Biochemist: A phenylalanine stands among aliphatic and acidic side chains on the strands of our target, a T9SS type A sorting domain-containing protein from Barnesiella intestinihominis. The binder is a nanobody, numbered sequentially rather than by an antibody scheme.

The target reads: MRIYPTTVSGELFVCGAESPIYICNLAGHIVSIIDTTEEITVVDMSRLVAGVYLVRTGDKVVRLVKL

The starting nanobody reads: QVQLVESGGGVVQAGGSLRLSCAASGSISRNSLMAWYRQAPGNVRRLVAAISASGSYTNYEDSVRGRFTISRDNAENTVSLQMNSLKPEDTAIYYCNVQEAAFLGSRAISSWGQGTQVTVSS

In silico complex, binder last:
Amino acid sequence: MRIYPTTVSGELFVCGAESPIYICNLAGHIVSIIDTTEEITVVDMSRLVAGVYLVRTGDKVVRLVKL
Amino acid sequence: QVQLVESGGGVVQAGGSLRLSCAASGSISRNSLMAWYRQAPGNVRRLVAAISASGSYTNYEDSVRGRFTISRDNAENTVSLQMNSLKPEDTAIYYCNVQEAAFLGSRAISSWGQGTQVTVSS
């Protein structure tokens, strides 16, 4: 699983994700669950408050900064 | 709710070029991803190239990198694939795809065209 960009204001592109994709804040709360069937998933991050998030799919976790 | 119409497929000799085009009817979001996939006989459909609405993100399958160029015209809601230096292994049905950006708590929604045949003779 790869994401782009790792510092995001609008669109997040998630490559090679296992469905579902979880977006979590650092307090451990799931703020979004996205189902996907495609090799690349586009996630609109514009409504999230600025902060650090974790993108989780299957056993993989990637750190993300929302501006 | 979005209909996609591909064009530009055909038969071409190895080393030749083709340009595929796909027009989206209806509204697509400003943050949608447009892509081309292909399915060769006996194989699964695989990503060829993708481009973001701004054009700042592109993705190419390794076998086409440097030969194919994806481009997008947001005013016309079209995506194009310029295919140069074509090889017999590029023979496939090429499908246009549009993926709407998923909002929080939503499912990613995608739409597919009917496909256009590309045949590269040796």
């Amino acid at each position: 699983m790869r994401i782009y960009p790792t510092t995001v204001s609008g669109e997040l592109f998630v490559c090679g994700a296992e469905s579902p994709i979880y977006i979590c804040n650092l307090a451990g709360h799931i703020v979004s669950i996205i189902d996907t069937t495609e090799e690349i998933t586009v996630v609109d991050m514009s409504r999230l408050v600025a902060g650090v998030y974790l993108v989780r799919t299957g056993d993989k976790v990637v750190r993300l900064v929302k501006l | 709710q979005v209909q996609l119409v591909e064009s530009g497929g055909g038969v071409v000799q190895a080393g030749g070029s083709l340009r595929l085009s796909c027009a989206a009817s209806g509204s697509i979001s400003r943050n949608s991803l447009m892509a081309w996939y292909r399915q060769a006989p006996g194989n699964v459909r695989r990503l060829v190239a993708a481009i973001s609405a701004s054009g700042s993100y592109t993705n190419y399958e390794d076998s086409v990198r440097g030969r194919f160029t994806i481009s997008r015209d947001n005013a016309e809601n079209t995506v194009s694939l310029q295919m140069n230096s074509l090889k017999p292994e590029d023979t496939a049905i090429y499908y246009c795809n549009v993926q709407e950006a998923a909002f929080l708590g939503s499912r990613a929604i995608s739409s597919w065209g009917q496909g256009t045949q590309v045949t590269v003779s040796s």

Structural biologist: The structures and binding outcomes are all predictions, with no measurements behind them. Initially, the binder's Leu33 and Tyr57 cover the target's Phe13 and Ile40, while CDR3 hydrogen-bonds to the target backbone. Each mutant is built on the template, meaning the best nanobody so far.

Biochemist: Should Ser52 to Thr with Ala101 to Leu go into affinity maturation?

Structural biologist: No, predicted binding falls. In the template, Ser52 in CDR2 touches target Phe13, and Ala101 in CDR3 touches target Val42. Both mutations add bulk, but the mutant cannot be placed reliably, so crowding is only a guess.

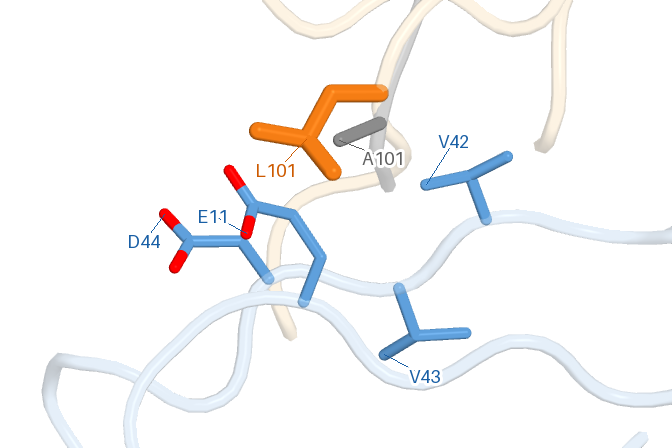
Ala101 to Leu, with the old side chain gray, the new one orange, and target Glu11, Val42, Val43 and Asp44 blue. Dashes in these pictures mark polar contacts in a single prediction; the description keeps to bonds found in a majority of the models.

Biochemist: Is Ala102 to Phe with Ser106 to Val expected to increase affinity?

Structural biologist: No, a decrease is expected. Ala102 pairs its backbone with target Val42 and Asp44, while Ser106 grazes target residues 33 to 35. Larger side chains may obstruct that close approach, though the new contacts are uncertain.

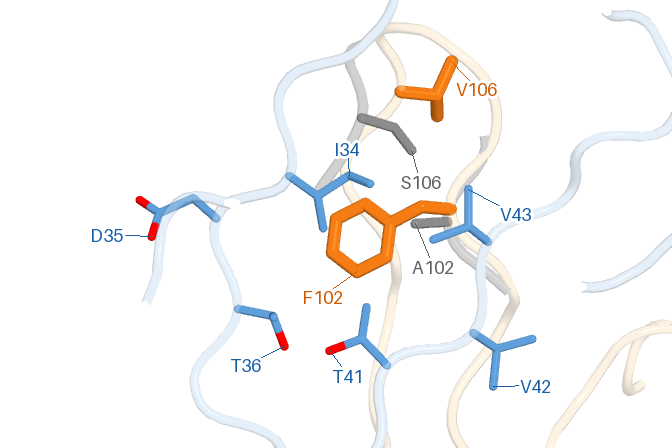
Ala102 to Phe and Ser106 to Val, beside target Ile34, Asp35 and Val42.

Biochemist: Does Leu33 to His with Phe103 to Leu raise, lower or preserve binding?

Structural biologist: It lowers predicted binding. Leu33 in CDR1 rests on target Phe13, Ile40 and Val42, and Phe103 lies against target Asp44. No dependable complex emerges, but polar histidine plausibly suits that greasy patch poorly.

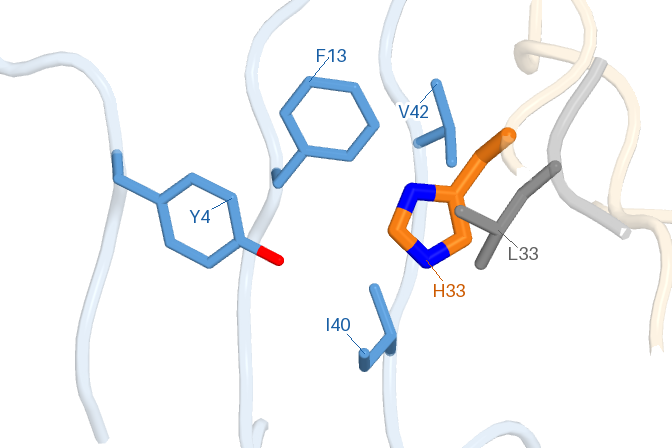
Leu33 to His, facing target Phe13, Ile40 and Val42.

Biochemist: Would Ala50 to Leu with Tyr57 to Phe destabilise the complex?

Structural biologist: Yes, that is the prediction. In CDR2, Ala50 just reaches target Ile40, and Tyr57 covers target Tyr4, Phe13 and Ile40. Leucine may need too much room, but without a trustworthy arrangement I cannot separate the two mutations.

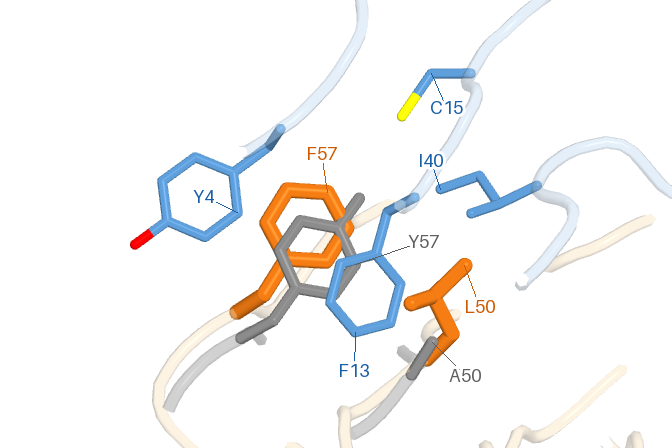
Tyr57 to Phe and Ala50 to Leu, near target Tyr4, Phe13 and Ile40.

Biochemist: Do Ser56 to Trp, Ala101 to Ile and Gly105 to Trp belong in affinity maturation?

Structural biologist: Yes, they greatly boost predicted binding, and this becomes the template. Gly105 offers only a backbone hydrogen bond to target Ser32. Trp105 keeps it, spreads over target Ile30 through Ile33, and hydrogen-bonds to the target's Val31 backbone. Neighbouring Ser106 gains backbone pairing with target Ile33 and Asp35.

Ile101 reaches beyond target Val42 to Glu11, Val43 and Asp44. Ser56 brushes target Tyr4, whereas Trp56 finds no lasting partner, and contacts with target Thr41 and Ile34 disappear elsewhere. Trp105 looks important, since its ring both buries surface and donates a hydrogen bond, but the credit belongs to the trio.

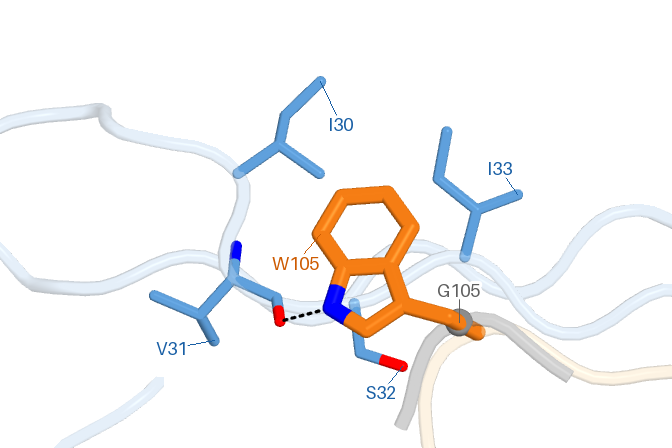
Gly105 to Trp, alongside target Ile30, Val31, Ser32 and Ile33.

Biochemist: Should we expect higher affinity from Leu33 to Lys with Ser106 to Tyr?

Structural biologist: No, a large drop is expected, with no clear binding geometry. Lysine would bring a charge where leucine meets the hydrophobic patch, and tyrosine might disturb Ser106's pairing with target Ile33 and Asp35.

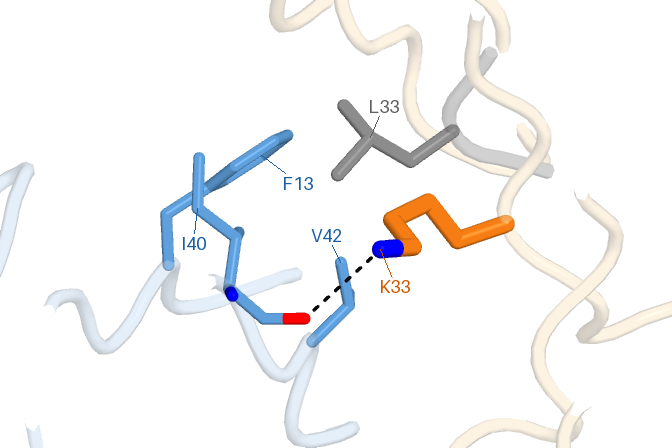
Leu33 to Lys, with target Phe13, Ile40 and Val42.

Biochemist: Which way does binding go with Ile101 to Val and Ser106 to Tyr?

Structural biologist: Sharply down, by prediction. Valine shortens a side chain touching target Glu11 and Val42 through Asp44, though the new contacts are unresolved. Tyr106 appears in both this mutant and the previous one, making it a suspect without isolating it.

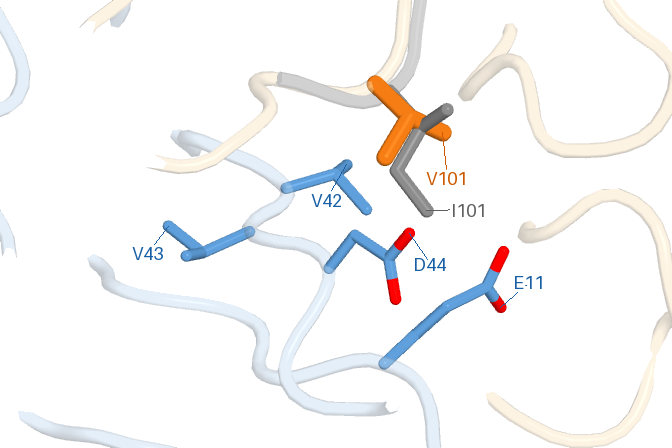
Ile101 to Val, near target Glu11, Val42, Val43 and Asp44.

Biochemist: Would you expect Leu33 to Thr with Tyr57 to Arg to destabilise the complex?

Structural biologist: Yes, severe destabilisation is predicted, and the mutant has no convincing placement. Both original residues lean on target Phe13. A small polar residue and a charged one probably cover that ring less well.

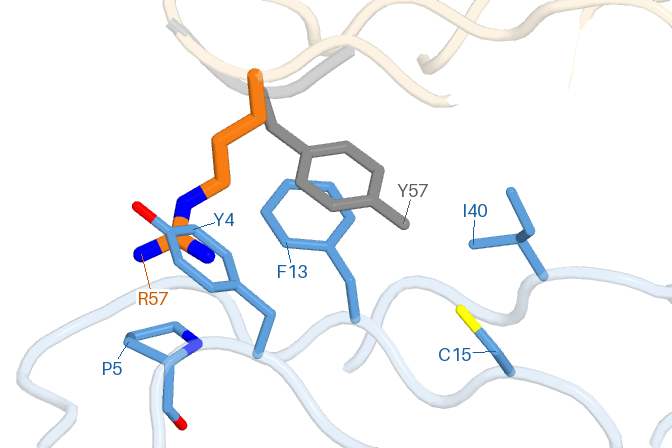
Tyr57 to Arg, laid onto the template's pose beside target Tyr4, Phe13 and Ile40.

Biochemist: Should we carry forward Ser52 to Leu, Leu104 to Glu and Trp105 to Phe?

Structural biologist: No, they badly undermine modelled binding, leaving the geometry uncertain. Glutamate would put a charge where Leu104 meets target Ser32 and Leu48. Phenylalanine lacks the ring NH for bonding to target Val31, and Leu52 might crowd target Phe13.

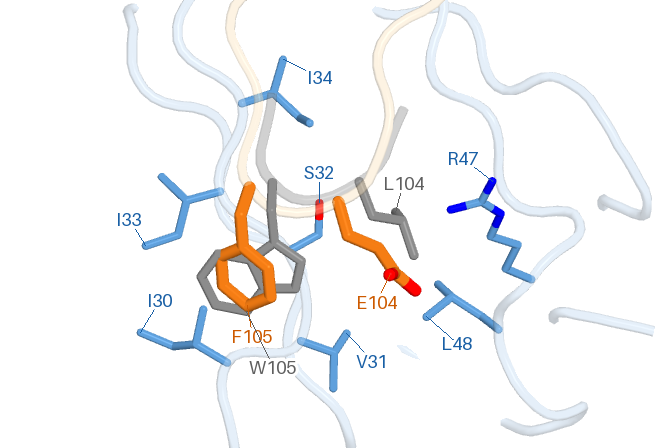
Trp105 to Phe and Leu104 to Glu, near target Val31, Ser32 and Leu48.

Biochemist: Is affinity expected to rise with Leu33 to Ala and Trp105 to Ser?

Structural biologist: No, a steep fall is expected. The mutant's contacts cannot be assigned, but shrinking both residues presumably uncovers two hydrophobic target surfaces, one around Phe13 and one along Ile30 to Ile33.

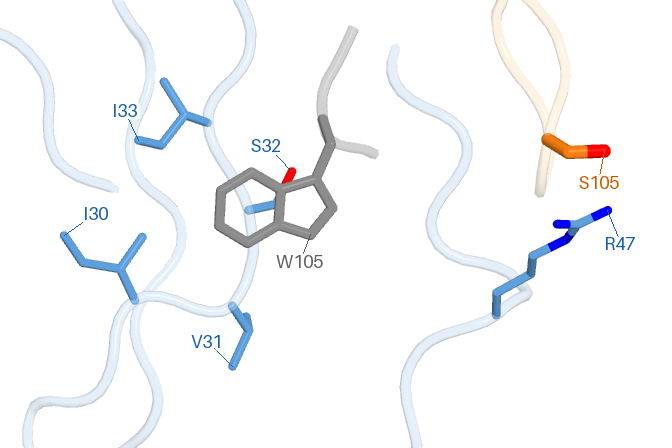
Trp105 to Ser, laid onto the template's pose beside target Ile30 through Ile33.

Biochemist: Does Tyr57 to Phe with Phe103 to Pro raise, lower or preserve binding?

Structural biologist: It raises predicted binding, giving a new template. Phe57 keeps target Tyr4 and Phe13 and regains Ile40, which Tyr57 no longer covers in the outgoing template. Pro103 only skims target Ile34 and Asp44, giving up phenylalanine's packing on the latter.

Elsewhere, Trp56 settles against target Pro5 and Phe13, and the backbone of framework Leu47 bonds to target Glu39. Losing the hydroxyl may suit the nonpolar patch, and proline may steady CDR3. This also casts suspicion on Leu50 in the earlier Phe57 mutant.

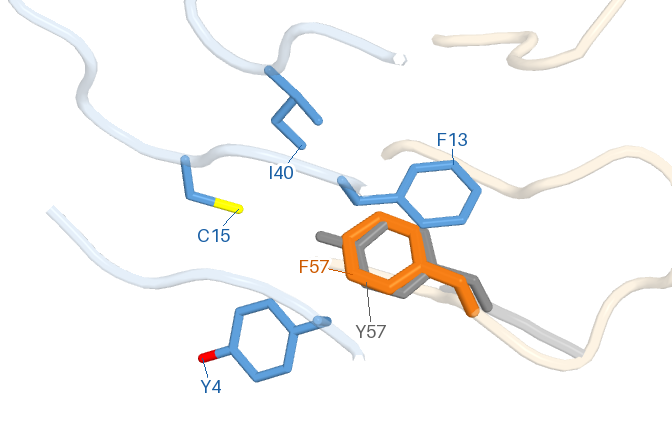
Tyr57 to Phe, among target Tyr4, Phe13, Cys15 and Ile40.

Biochemist: Would Arg30 to Asn with Leu104 to Ile make the complex less stable?

Structural biologist: Yes, far less stable in the prediction. Neither residue at binder position 30 holds onto the target, and Ile104 meets target Ser32 and Leu48 as leucine does. The contacts do not explain this loss.

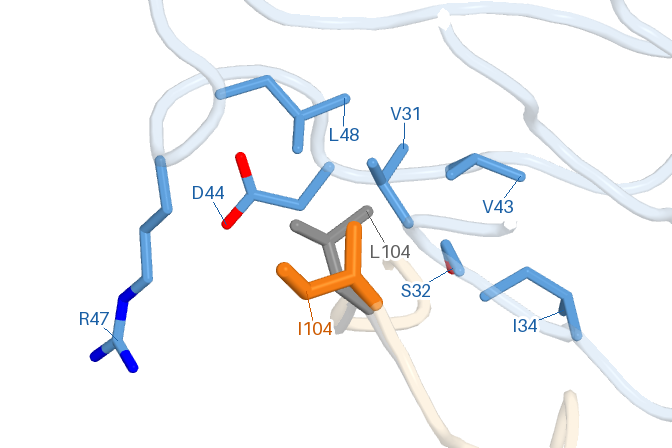
Leu104 to Ile, near target Ser32, Ile34 and Leu48.

Biochemist: Should Ile101 to Ala with Ile109 to Thr enter affinity maturation?

Structural biologist: Yes, computed binding improves, and both enter the template. Alanine gives up target Val43 but retains Glu11, Val42 and Asp44, while the binder's Gln99 gains packing against target Val42. Position 109 hardly reaches target Glu38 either way. Threonine may suit those polar surroundings, and bulk at 101 appears dispensable.

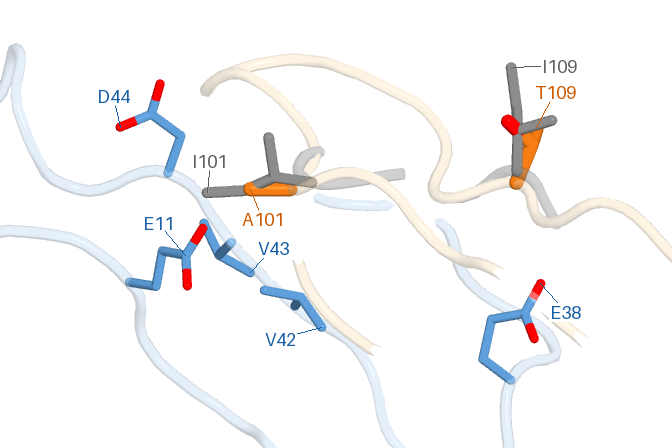
Ile101 to Ala and Ile109 to Thr, with target Glu11, Glu38, Val42 and Asp44.

Biochemist: Is Phe57 to Leu with Gln99 to Leu expected to increase affinity?

Structural biologist: No, a large decrease is expected, without a credible docking arrangement. Gln99 hydrogen-bonds to the backbone of target Ile40 and Val42, which leucine's side chain cannot do. Position 57 also loses its ring against target Tyr4, Phe13, Cys15 and Ile40.

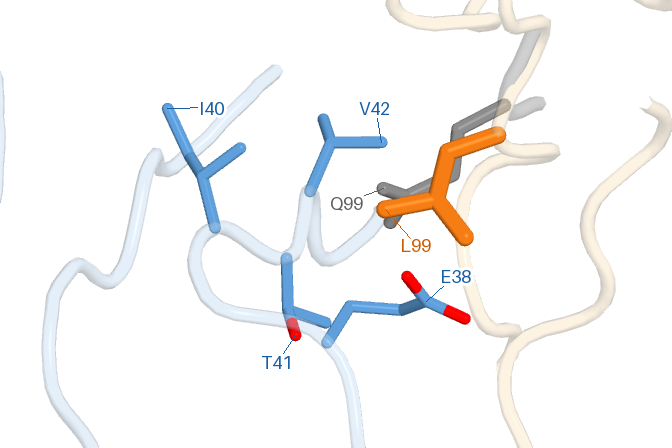
Gln99 to Leu, beside target Ile40, Thr41 and Val42.

Biochemist: What happens to binding with Ala101 to Ile and Ala108 to Phe?

Structural biologist: It is predicted to fall greatly. Position 101 trades target Glu11 for Val43, and position 108 trades target Thr36 for Glu38 while staying paired with Asp35. Leu104 gains backbone hydrogen bonds, but Leu47 and Trp105 each lose one. Since an earlier template accommodates Ile101, I suspect Phe108 shifts the loop.

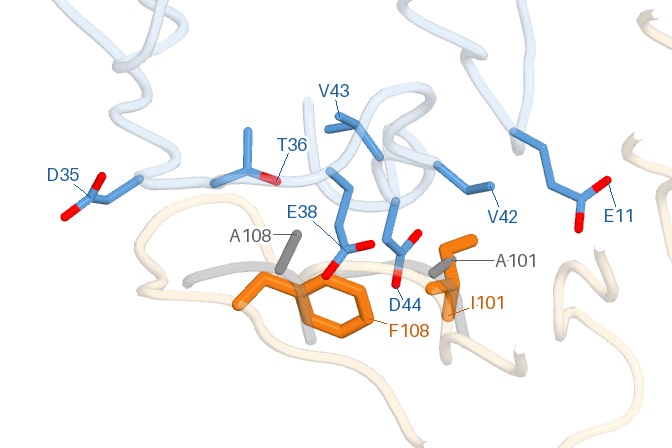
Ala101 to Ile and Ala108 to Phe, with target Asp35, Glu38 and Val42.

Biochemist: Would Leu33 to Ile with Arg107 to Met destabilise the complex?

Structural biologist: Yes, the modelled complex is much weaker. The new isoleucine keeps target Phe13 and Val42 but misses Ile40. Methionine still lies against target Asp35 but cannot form arginine's salt bridge. Either shape or charge could matter.

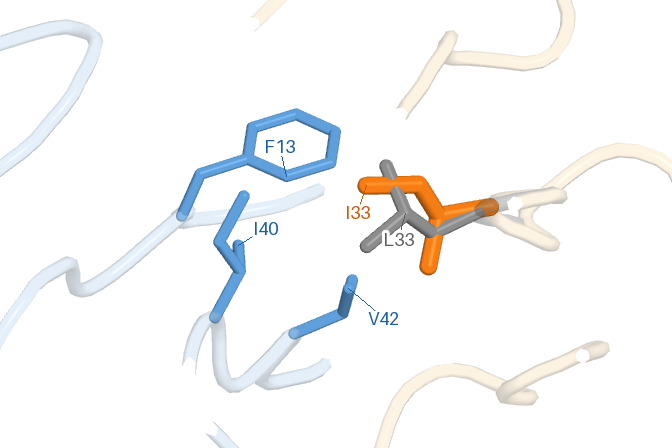
Leu33 to Ile, facing target Phe13, Ile40 and Val42.

Biochemist: Are Leu104 to Trp, Arg107 to Tyr and Ser110 to Phe worth taking into maturation?

Structural biologist: No, predicted binding suffers heavily, and no reliable fit appears. Tryptophan may overfill leucine's place by target Leu48. The other rings would remove Arg107's salt bridge to target Asp35 and Ser110's hydrogen bond to target Glu38.

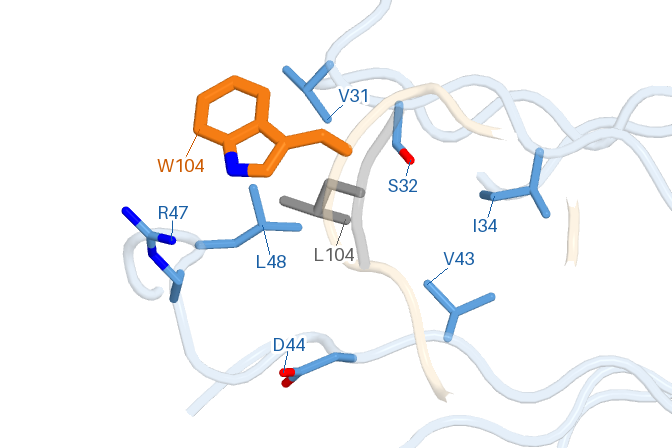
Leu104 to Trp, near target Ser32, Arg47 and Leu48.

Biochemist: Do you expect tighter binding from Leu33 to Phe with Ala102 to Val?

Structural biologist: No, much weaker binding is expected. Both positions keep their partners, yet Trp56 loses target Tyr4 and Pro5, and Phe57 loses target Ile40. The added bulk may nudge CDR2 away.

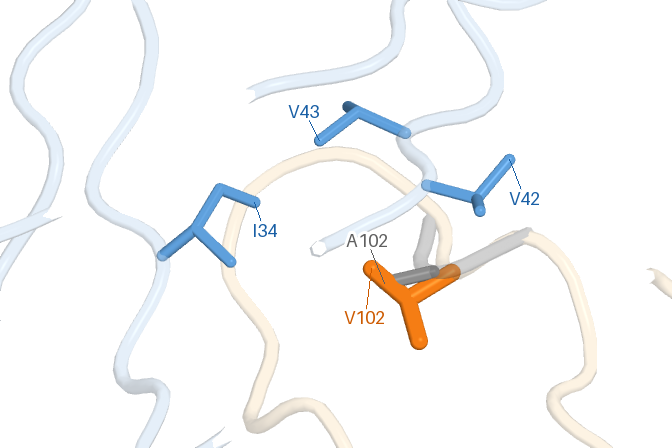
Ala102 to Val, beside target Ile34, Val42 and Val43.

Biochemist: Does the binder's Ser32 to Leu with Ala108 to Gly raise, lower or preserve binding?

Structural biologist: It lowers predicted binding substantially. Leucine loses serine's hydrogen bond to target Glu11. Glycine loses alanine's backbone pairing with target Asp35 and packing against Thr36, perhaps through added flexibility. Gln99 also loses its bond to target Val42, and new contacts with target Glu38 and Glu39 apparently cannot compensate.

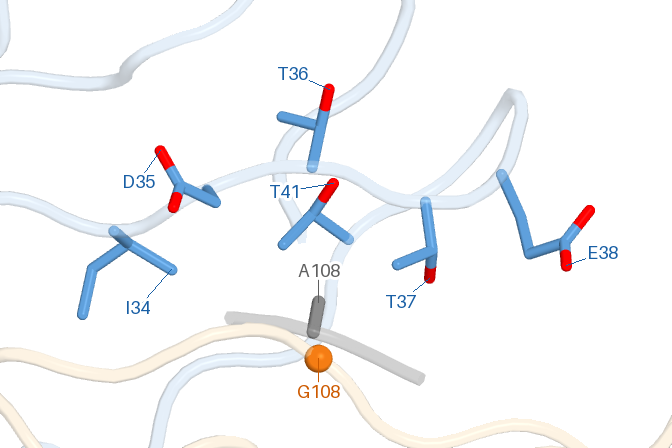
Ala108 to Gly, near target Asp35, Thr36 and Thr37.

Biochemist: Which design comes out best overall?

Structural biologist: The template carrying Ser56 to Trp, Tyr57 to Phe, Phe103 to Pro, Gly105 to Trp and Ile109 to Thr, with position 101 back at alanine. Its interface is confidently modelled, and its predicted binding far exceeds the starting design's.

Its sequence is: QVQLVESGGGVVQAGGSLRLSCAASGSISRNSLMAWYRQAPGNVRRLVAAISASGWFTNYEDSVRGRFTISRDNAENTVSLQMNSLKPEDTAIYYCNVQEAAPLWSRATSSWGQGTQVTVSS

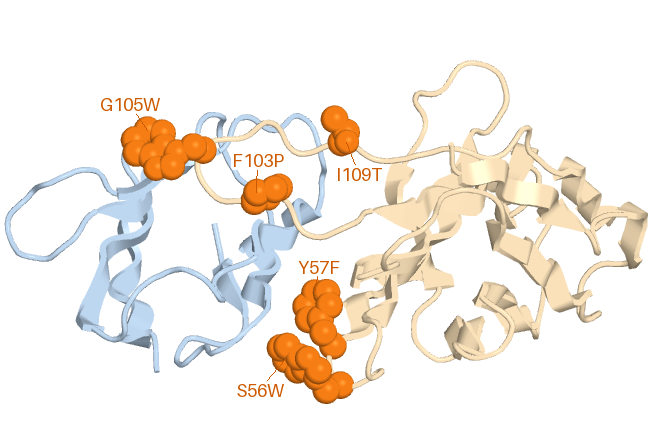
The final complex, with the target pale blue, the binder pale orange, and side chains differing from the start as orange spheres.

Biochemist: So what does this target want from a binder?

Structural biologist: The predictions favor fitted hydrophobic cover in two places. Leu33, Trp56 and Phe57 surround target Phe13, while Leu104 meets target Leu48 and Trp105 spans target Ile30 to Ile33. Small residues at binder positions 102, 106 and 108 pair backbone to backbone with the target. Polar partners complete the interface: Gln99 for the target backbone, binder Ser32 for target Glu11, Arg107 for target Asp35 and Ser110 for target Glu38.

They disfavor charge on the hydrophobic patches, bulk where backbones meet, glycine at 108 and loss of those polar partners. Even mutants with conservative replacements of Leu33 or Leu104 fare poorly. Because every mutant combines mutations, each single-position preference remains an inference.